User: Here is the target, dCTP deaminase from Haloarculaceae: MPSPVEFLDGLIHEPSQVDDDGVSLTAGQVYRITEAGQADFGGEEYADPATEPVDTERRDAADEYGWWELDAGTYLLAFNESLQSANVSFVLQPHERLLALGASHPTAHVTDVGPVPLSVPEAGVALKENAQVSRLVDTD
And here is the starting design, a 93-residue minibinder: SEEEELLRRVEKRQRNLRQALRYLYKLAEENKDKYPEIAEYVREVVEQLEIIFDYEFSYALERGDLEGALEILREAMHYIFKIERAVRKVIQQ

This is the structural model for those sequences.
């Protein structure tokens, strides 16, 4: 079975992200949905939602990485990593760390890793730039 | 703007590259008593990486070739990962 890492570009730190079961994907950008999209039967009347990036806030001036401080709601989560063109499907699922915070995104069979909806609980969630938020695992 | 977004991506990759180098040097330092040759290896290959990629990166920036600059940073990161894999093979044997 081919490993997901063979098809991924944009890893932040390979030894930290890759294990025997798959690869952790990292938070690259969070988008707020600002206007509704729409969908139809055939796609001719499909329209993406309007979005804008959520800014990060530094907690420490000496730290080059900031935090997305997210209130409750649904966002779009984009990863730093991308799948290169492949005819191989993987399972994309939330990282256990994300689930432990009460946040989530859908699990799906994927051939690419485009943005996913991110559900943020009533208490909110803080995600640091490059936080490991998802797992990409083999189908078997 | 599109240019502002590309500059933001360049800066982000630079931060990630610096962090990857910190991980590599930390690994070498943690293992220097048992594997003193690793620190020398890391220093030598990172110096070669810097010579090759700093020149190309500066040239891309002078030309305003931000997509080229992004690709150079991607390639540099790939080489850092190759270096770390080689180091970890020595440590894990």
């Amino acid at each position: 079975m081919p490993s997901p890492v063979e098809f991924l570009d944009g890893l932040i730190h390979e030894p930290s992200q890759v294990d025997d079961d798959g690869v952790s994907l990292t938070a690259g950008q969070v988008y707020r949905i600002t206007e509704a999209g729409q969908a139809d039967f055939g796609g001719e009347e499909y329209a993406d939602p309007a979005t804008e990036p959520v800014d990060t806030e530094r907690r420490d001036a000496a730290d080059e990485y900031g935090w997305w401080e997210l209130d409750a709601g649904t966002y779009l989560l984009a990863f730093n990593e991308s799948l290169q063109s492949a005819n191989v499907s993987f399972v994309l699922q939330p990282h256990e760390r994300l689930l432990a915070l009460g946040a989530s995104h859908p699990t799906a069979h994927v051939t690419d890793v485009g943005p996913v909806p991110l559900s943020v609980p009533e208490a909110g969630v803080a995600l640091k730039e490059n936080a490991q938020v998802s797992r990409l695992v083999d189908t078997d | 703007s599109e240019e502002e977004e590309l500059l933001r991506r360049v800066e982000k990759r630079q931060r990630n590259l610096r962090q990857a180098l910190r991980y590599l040097y930390k690994l070498a330092e943690e293992n220097k008593d048992k594997y003193p040759e690793i620190a020398e290896y890391v220093r030598e290959v990172v110096e070669q990486l810097e010579i090759i990629f700093d020149y190309e990166f500066s040239y891309a920036l002078e030309r305003g070739d931000l997509e080229g600059a992004l690709e150079i940073l991607r390639e540099a990161m790939h080489y850092i990962f190759k270096i770390e894999r080689a180091v970890r093979k020595v440590i894990q044997q």
Where do they meet?

Advisor: Binder helix 1 faces target I12, H13, G28, E64, Y65, N80, E129 and N130, mostly loop residues. Binder helix 3 lies along the target stretch from D9 to P15. All structures, and all judgments of whether binding rises, falls or holds, are computed rather than measured. Each step is compared with the reference, the best design so far.

User: Should I expect Y23L+F81L to boost binding?

Advisor: No, expect a decline. Binder L23 still rests against target H13, but L81 on helix 3 only grazes target L11 through E14, which the phenyl ring covered. That lost packing is a plausible cause, though the two substitutions are not separated.

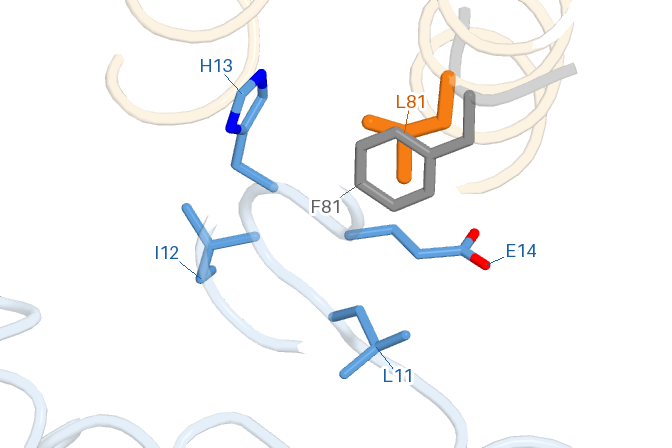
F81L beside target L11, I12, H13 and E14, with the old side chain gray, the new one orange and target residues blue. In every panel, a dashed line is a polar contact in that particular model; the text counts only contacts that most of the models share.

User: What happens to binding if we go with N16Q+R18M?

Advisor: It is predicted to get far weaker. In the reference, binder N16 packs against target I12 and hydrogen-bonds to Y65 and N130, while binder R18 forms a salt bridge with target E64. The variant cannot be placed reliably, so a poor fit of the longer amide and the cost of the lost charge are only inferences.

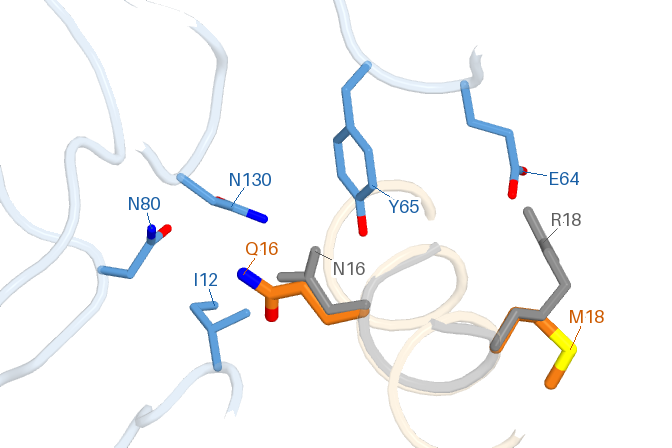
N16Q+R18M laid onto the reference pose, with target I12, E64, Y65, N80 and N130.

User: Give a verdict on R88E: tighter, looser, or same binding?

Advisor: Looser, by prediction. Binder R88 on helix 3 leans on target P15, which glutamate scarcely reaches. Adding negative charge near target E14 may also hurt.

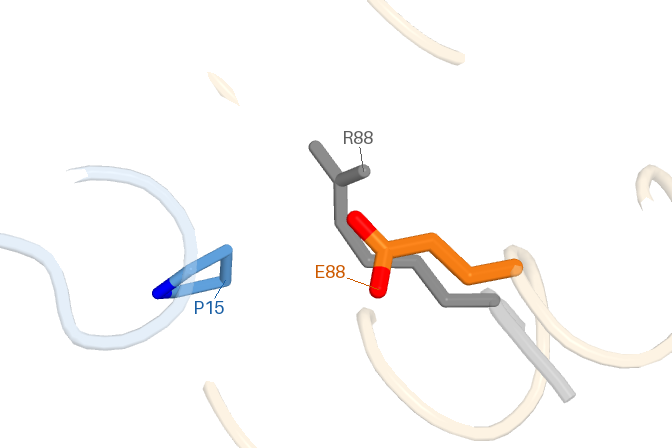
R88E beside target P15.

User: Predict the outcome of R18Y on complex formation.

Advisor: Complex formation is predicted to be disfavoured. Binder helix 1 gives up a salt bridge to target E64, and tyrosine finds no lasting contact in return. This suggests the charge pair matters, even though binder R22 also engages that glutamate.

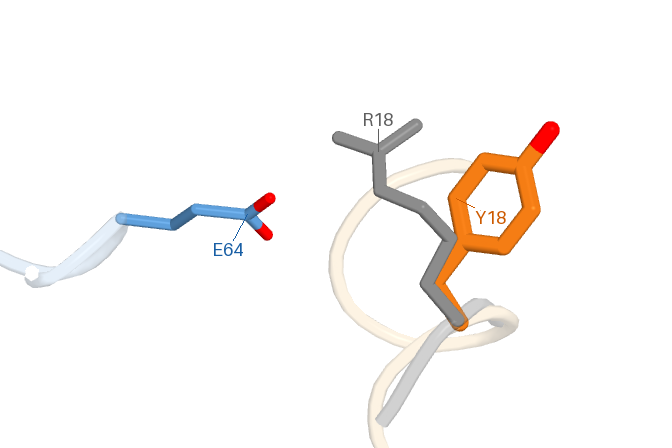
R18Y beside target E64.

User: Should R74H be considered a downgrade from the reference?

Advisor: No, it is modelled as a lateral move. On binder helix 3, histidine keeps the packing against target D9 and replaces the salt bridge with a hydrogen bond, which apparently suffices. Binder F81 also loses contact with target E14. The starting design remains the reference.

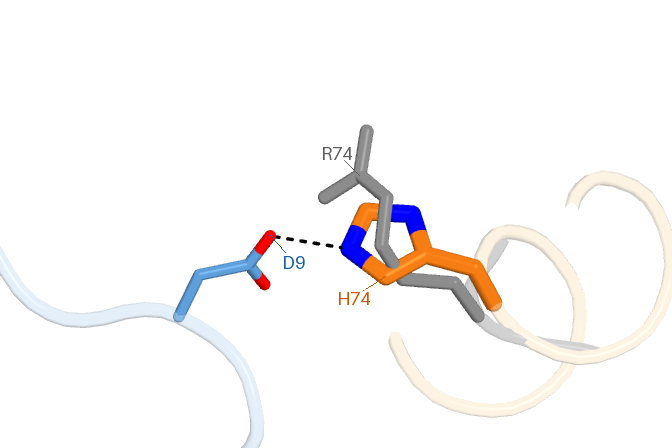
R74H beside target D9.

User: Which better describes Q19L+L27Y: a stronger binder than the reference, or a weaker one?

Advisor: A stronger one, as predicted. Binder Q19 on helix 1 only brushes target Y65, whereas leucine packs against both I12 and Y65, a good match for their nonpolar surfaces. Binder position 27 has no stable contact before or after, and F81 slips off target H13. Leucine is the likelier contributor, but it is not tested alone. Both substitutions are carried forward.

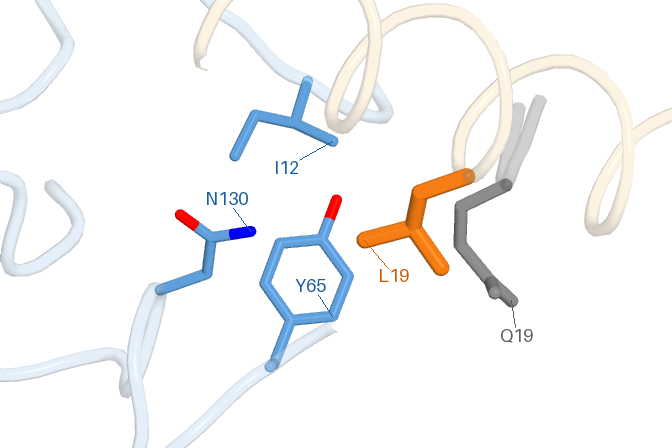
Q19L among target I12, Y65 and N130.

User: Should I expect K12S+L61M to boost binding?

Advisor: No, expect little change. Binder K12 hydrogen-bonds to target N80 and the G28 backbone, while the short serine only skims N80. Binder position 61 on helix 2 stays out of the interface. New contacts, from binder R15 to the target E64 backbone and binder F81 to target H13, may compensate. The pair is not kept.

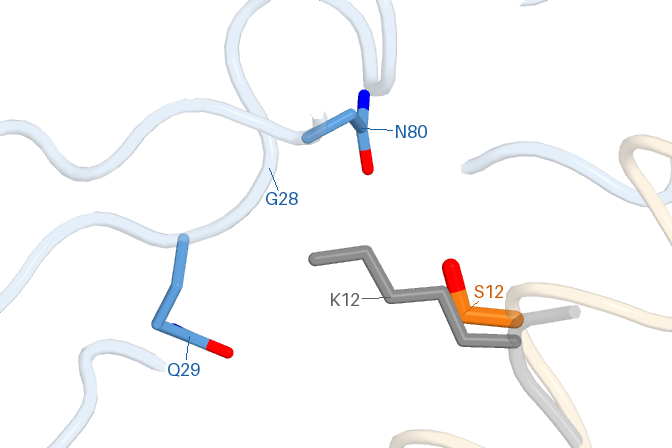
K12S near target G28, Q29 and N80.

User: What happens if we go with E84Q?

Advisor: Predicted binding gets much weaker. Binder E84 on helix 3 hydrogen-bonds to target H13 and packs against H13 and P15. Glutamine has a similar shape, no charge and a different hydrogen-bonding pattern, but without a dependable model of the complex the cause stays open.

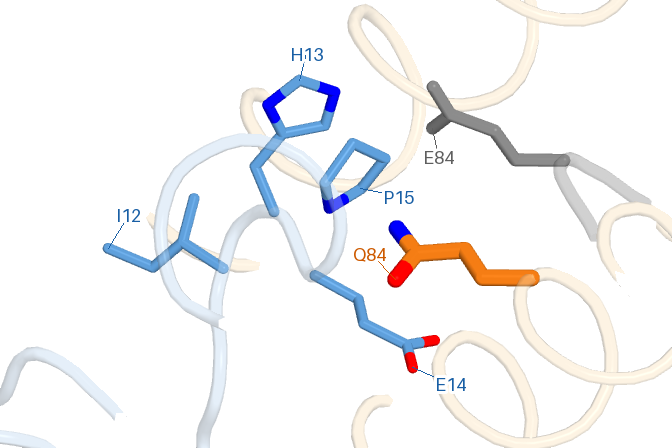
E84Q beside target I12, H13, E14 and P15.

User: Your verdict on R15H+R85S: tighter, looser, or the same?

Advisor: Far looser, as computed. Binder R15 contacts target Y65 and pairs with E129, and binder R85 pairs with target E14. Removing a salt bridge from each helix plausibly suits this acidic surface poorly, though the variant has no trustworthy pose and neither substitution can be singled out.

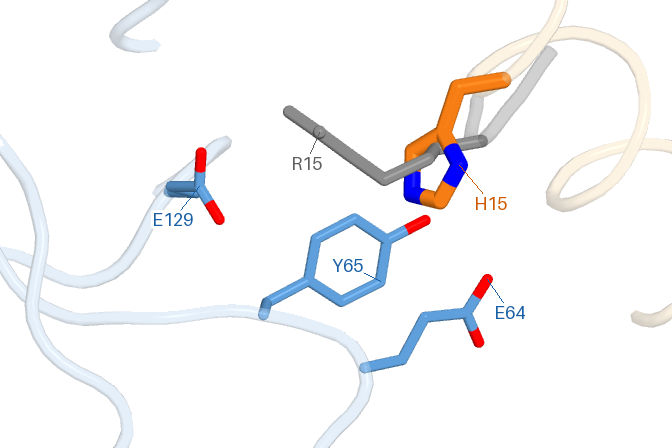
R15H among target E64, Y65 and E129.

User: Predict the effect of R74N+M77V on complex formation.

Advisor: It is predicted to be strongly disfavoured. Binder N74 fails to hold target D9, and V77 loses the methionine's faint contact with target I12. Since histidine at 74 reaches target D9 and is tolerated, lost reach may matter more than lost charge, although valine could share the blame.

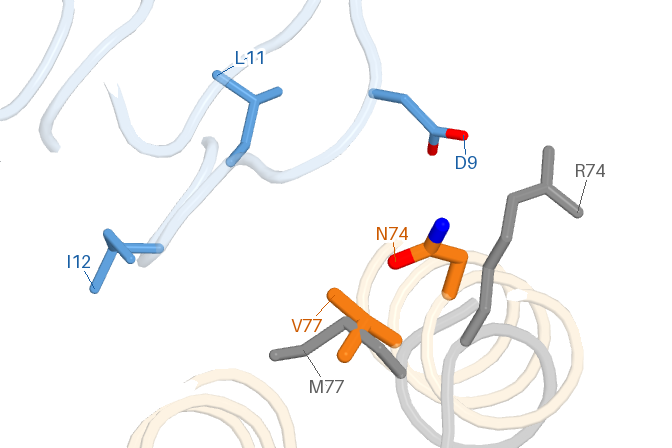
R74N+M77V near target D9, L11 and I12.

User: Is A20S+Y23L a downgrade from the reference?

Advisor: No, a predicted upgrade. Binder A20 hardly meets target I12, whereas serine adds a hydroxyl with little bulk and hydrogen-bonds to that residue's backbone. Binder L23 keeps the packing against target H13, and binder F81 regains it. The new bond is an appealing explanation, but is not isolated. Both substitutions enter the reference.

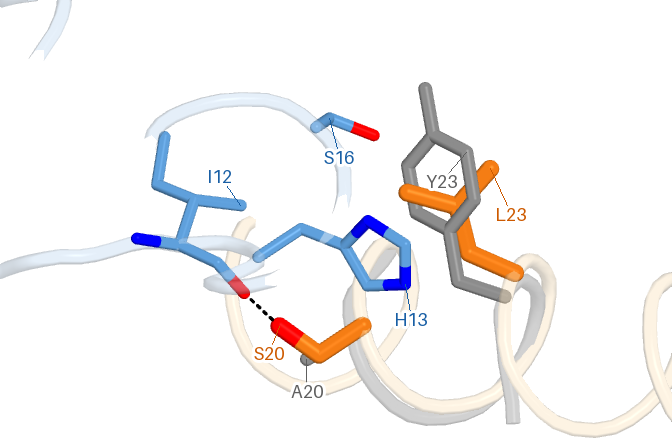
A20S+Y23L beside target I12, H13 and S16.

User: Is the E84T variant a stronger binder or a weaker one?

Advisor: A stronger one, by prediction. Threonine gives up target H13 but stays against P15. Elsewhere, binder N16, Y27 and F81 gain contacts with target N80, P15 and V5, respectively, while binder K12, N16 and F81 lose theirs with target N80, I12 and L11. The compact side chain may let the interface settle differently. Evidently glutamate is not essential here, so lost charge alone is a poor account of E84Q. E84T is kept.

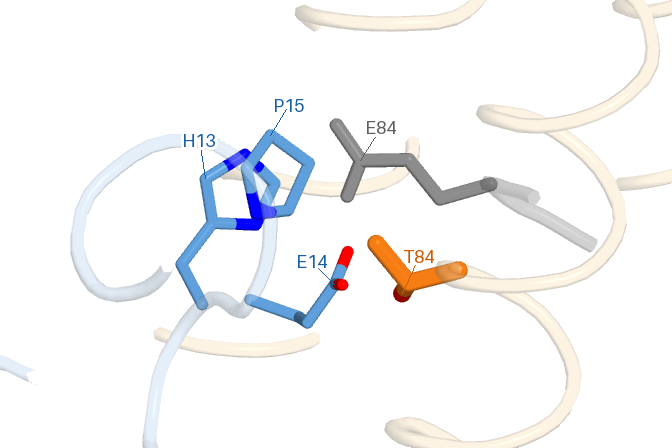
E84T beside target H13, E14 and P15.

User: Should I expect L19M to boost binding?

Advisor: Yes, a boost is predicted. Binder M19 retains target I12 and Y65, reaches N130 and adds a backbone hydrogen bond to Y65. Its longer, flexible chain may fit this patch better. Binder K12 trades its bond to target G28 for one to N130, and binder N16 loses its bonds to target Y65. This becomes the reference.

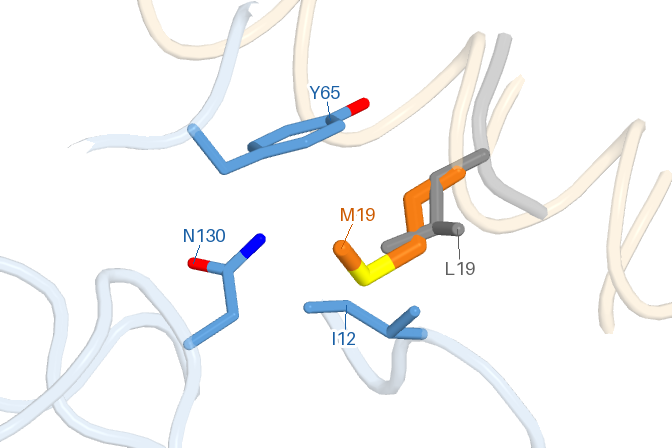
L19M among target I12, Y65 and N130.

User: What happens to binding with R8Q?

Advisor: Nothing really; it is predicted to be roughly unchanged. Neither residue at this position on binder helix 1 holds a target contact, and R8 stays.

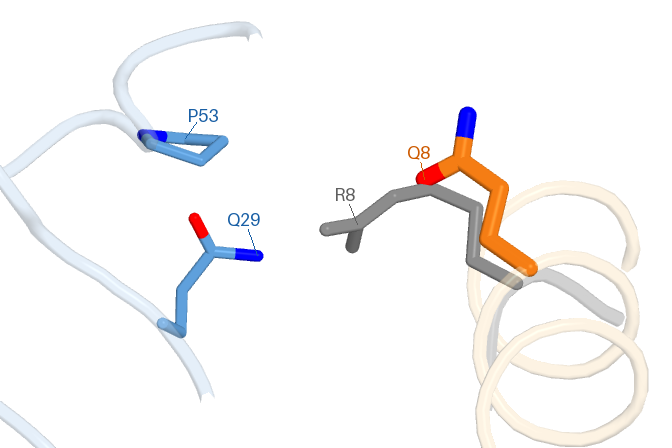
R8Q with target Q29 and P53.

User: Give a verdict on M19L+F81N: tighter, looser, or same?

Advisor: About the same, as modelled. Binder L19 loses target N130 and the backbone bond to Y65. Binder N81 swaps the ring's packing on target V5 and E14 for contact with L11 and hydrogen bonds to the G10 and L11 backbone. Gains may offset losses, and the reference is unchanged.

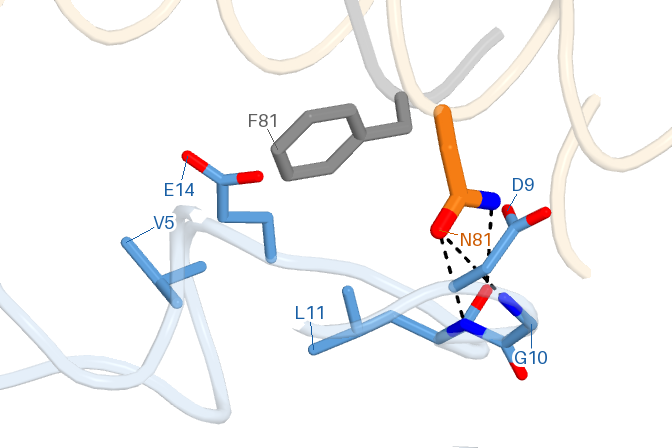
F81N among target V5, D9, G10, L11 and E14.

User: Predict how V10A+K89R affects complex formation.

Advisor: It is predicted to be disfavoured. Neither binder position has a persistent target contact before or after. Binder R74 and M77 lose packing on target D9 and I12, while binder R85 gains a salt bridge to target E14. The contacts offer no clear explanation.

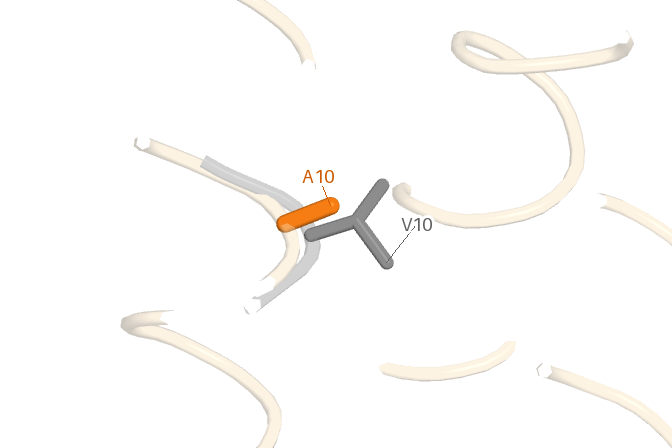
V10A, with no target residue close enough to draw.

User: Should N16E+S20K count as a downgrade?

Advisor: Yes, a large predicted one. In the reference, binder N16 hydrogen-bonds to target N80 and N130, and binder S20 to the target I12 backbone. No convincing placement emerges for the variant. Larger, charged side chains may crowd these close polar contacts.

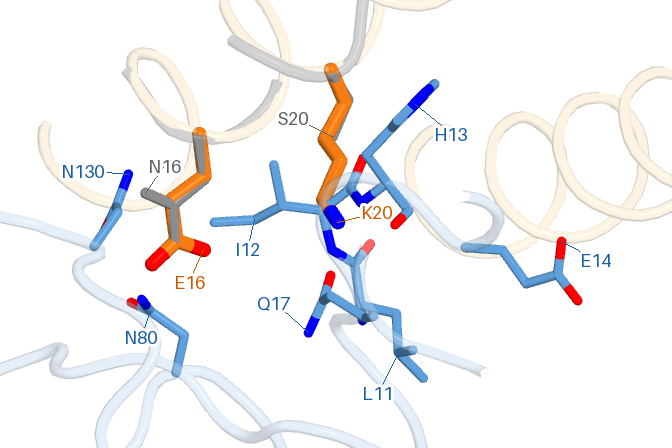
N16E+S20K laid onto the reference pose, near target residues including I12, H13, N80 and N130.

User: Which describes I51E+F81N: a stronger binder or a weaker one?

Advisor: Neither; it is expected to bind equivalently. Binder position 51 on helix 2 does not engage the target, and N81 again hydrogen-bonds to the target L11 backbone. Binder R85 shifts its salt bridge from target E6 to E14, while binder R74 and M77 lose some packing. Backbone bonding seems a workable alternative to the ring, but the pair is not adopted.

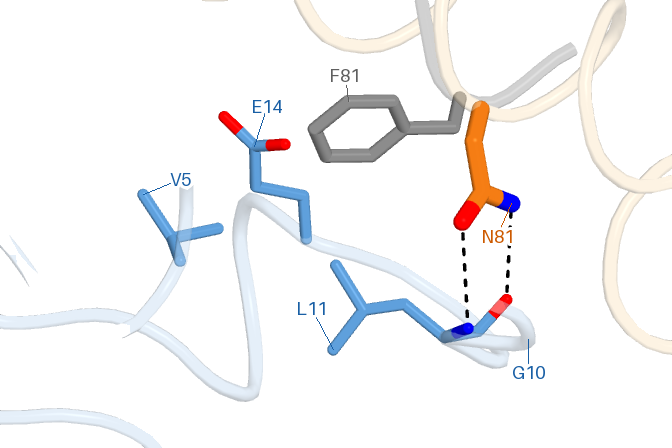
F81N beside target V5, G10, L11 and E14.

User: Should I expect R15I to boost binding?

Advisor: No, expect a decline. Isoleucine packs against target E64 and Y65 and keeps the backbone hydrogen bond, but cannot form the salt bridge to E129. Binder K12 also loses its packing on target E129 and its bond to N130. Nonpolar contact apparently cannot replace the charge pair.

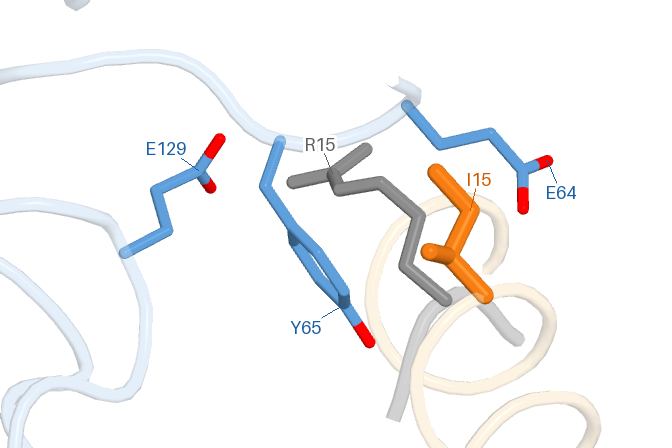
R15I among target E64, Y65 and E129.

User: Which design comes out best overall?

Advisor: The one carrying Q19M+A20S+Y23L+L27Y+E84T, which has a confidently modelled interface and is predicted to bind far better than the start: SEEEELLRRVEKRQRNLRMSLRLLYKYAEENKDKYPEIAEYVREVVEQLEIIFDYEFSYALERGDLEGALEILREAMHYIFKITRAVRKVIQQ

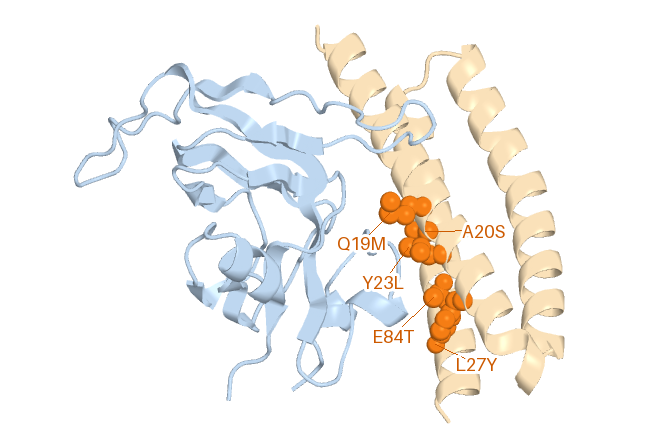
The whole final complex, with the target pale blue, the binder pale orange and side chains that differ from the start as orange spheres.

User: What does this target want from a binder?

Advisor: The predictions favour positive side chains facing its acidic residues: binder K12 and R15 at target E129, binder R18 and R22 at target E64, and binder R85 and R88 at target E6 and E14. Single substitutions support this at 15, 18 and 88. Binder position 74 appears to need enough reach for target D9, from arginine or histidine.

Around target I12, Y65 and N130, they favour methionine at binder position 19, flanked by the small polar N16 and S20. Binder L23, Y27 and the compact T84 cover target H13 and P15. Binder position 81 seems to accept either a packing ring or an amide that bonds to the target backbone.

They argue against removing the arginines at binder positions 15, 18 and 88, and against glutamine at 84. On the less certain evidence of paired substitutions, they also discourage enlarging 16 and 20, shortening 74 and 77 together, and placing leucine at 81.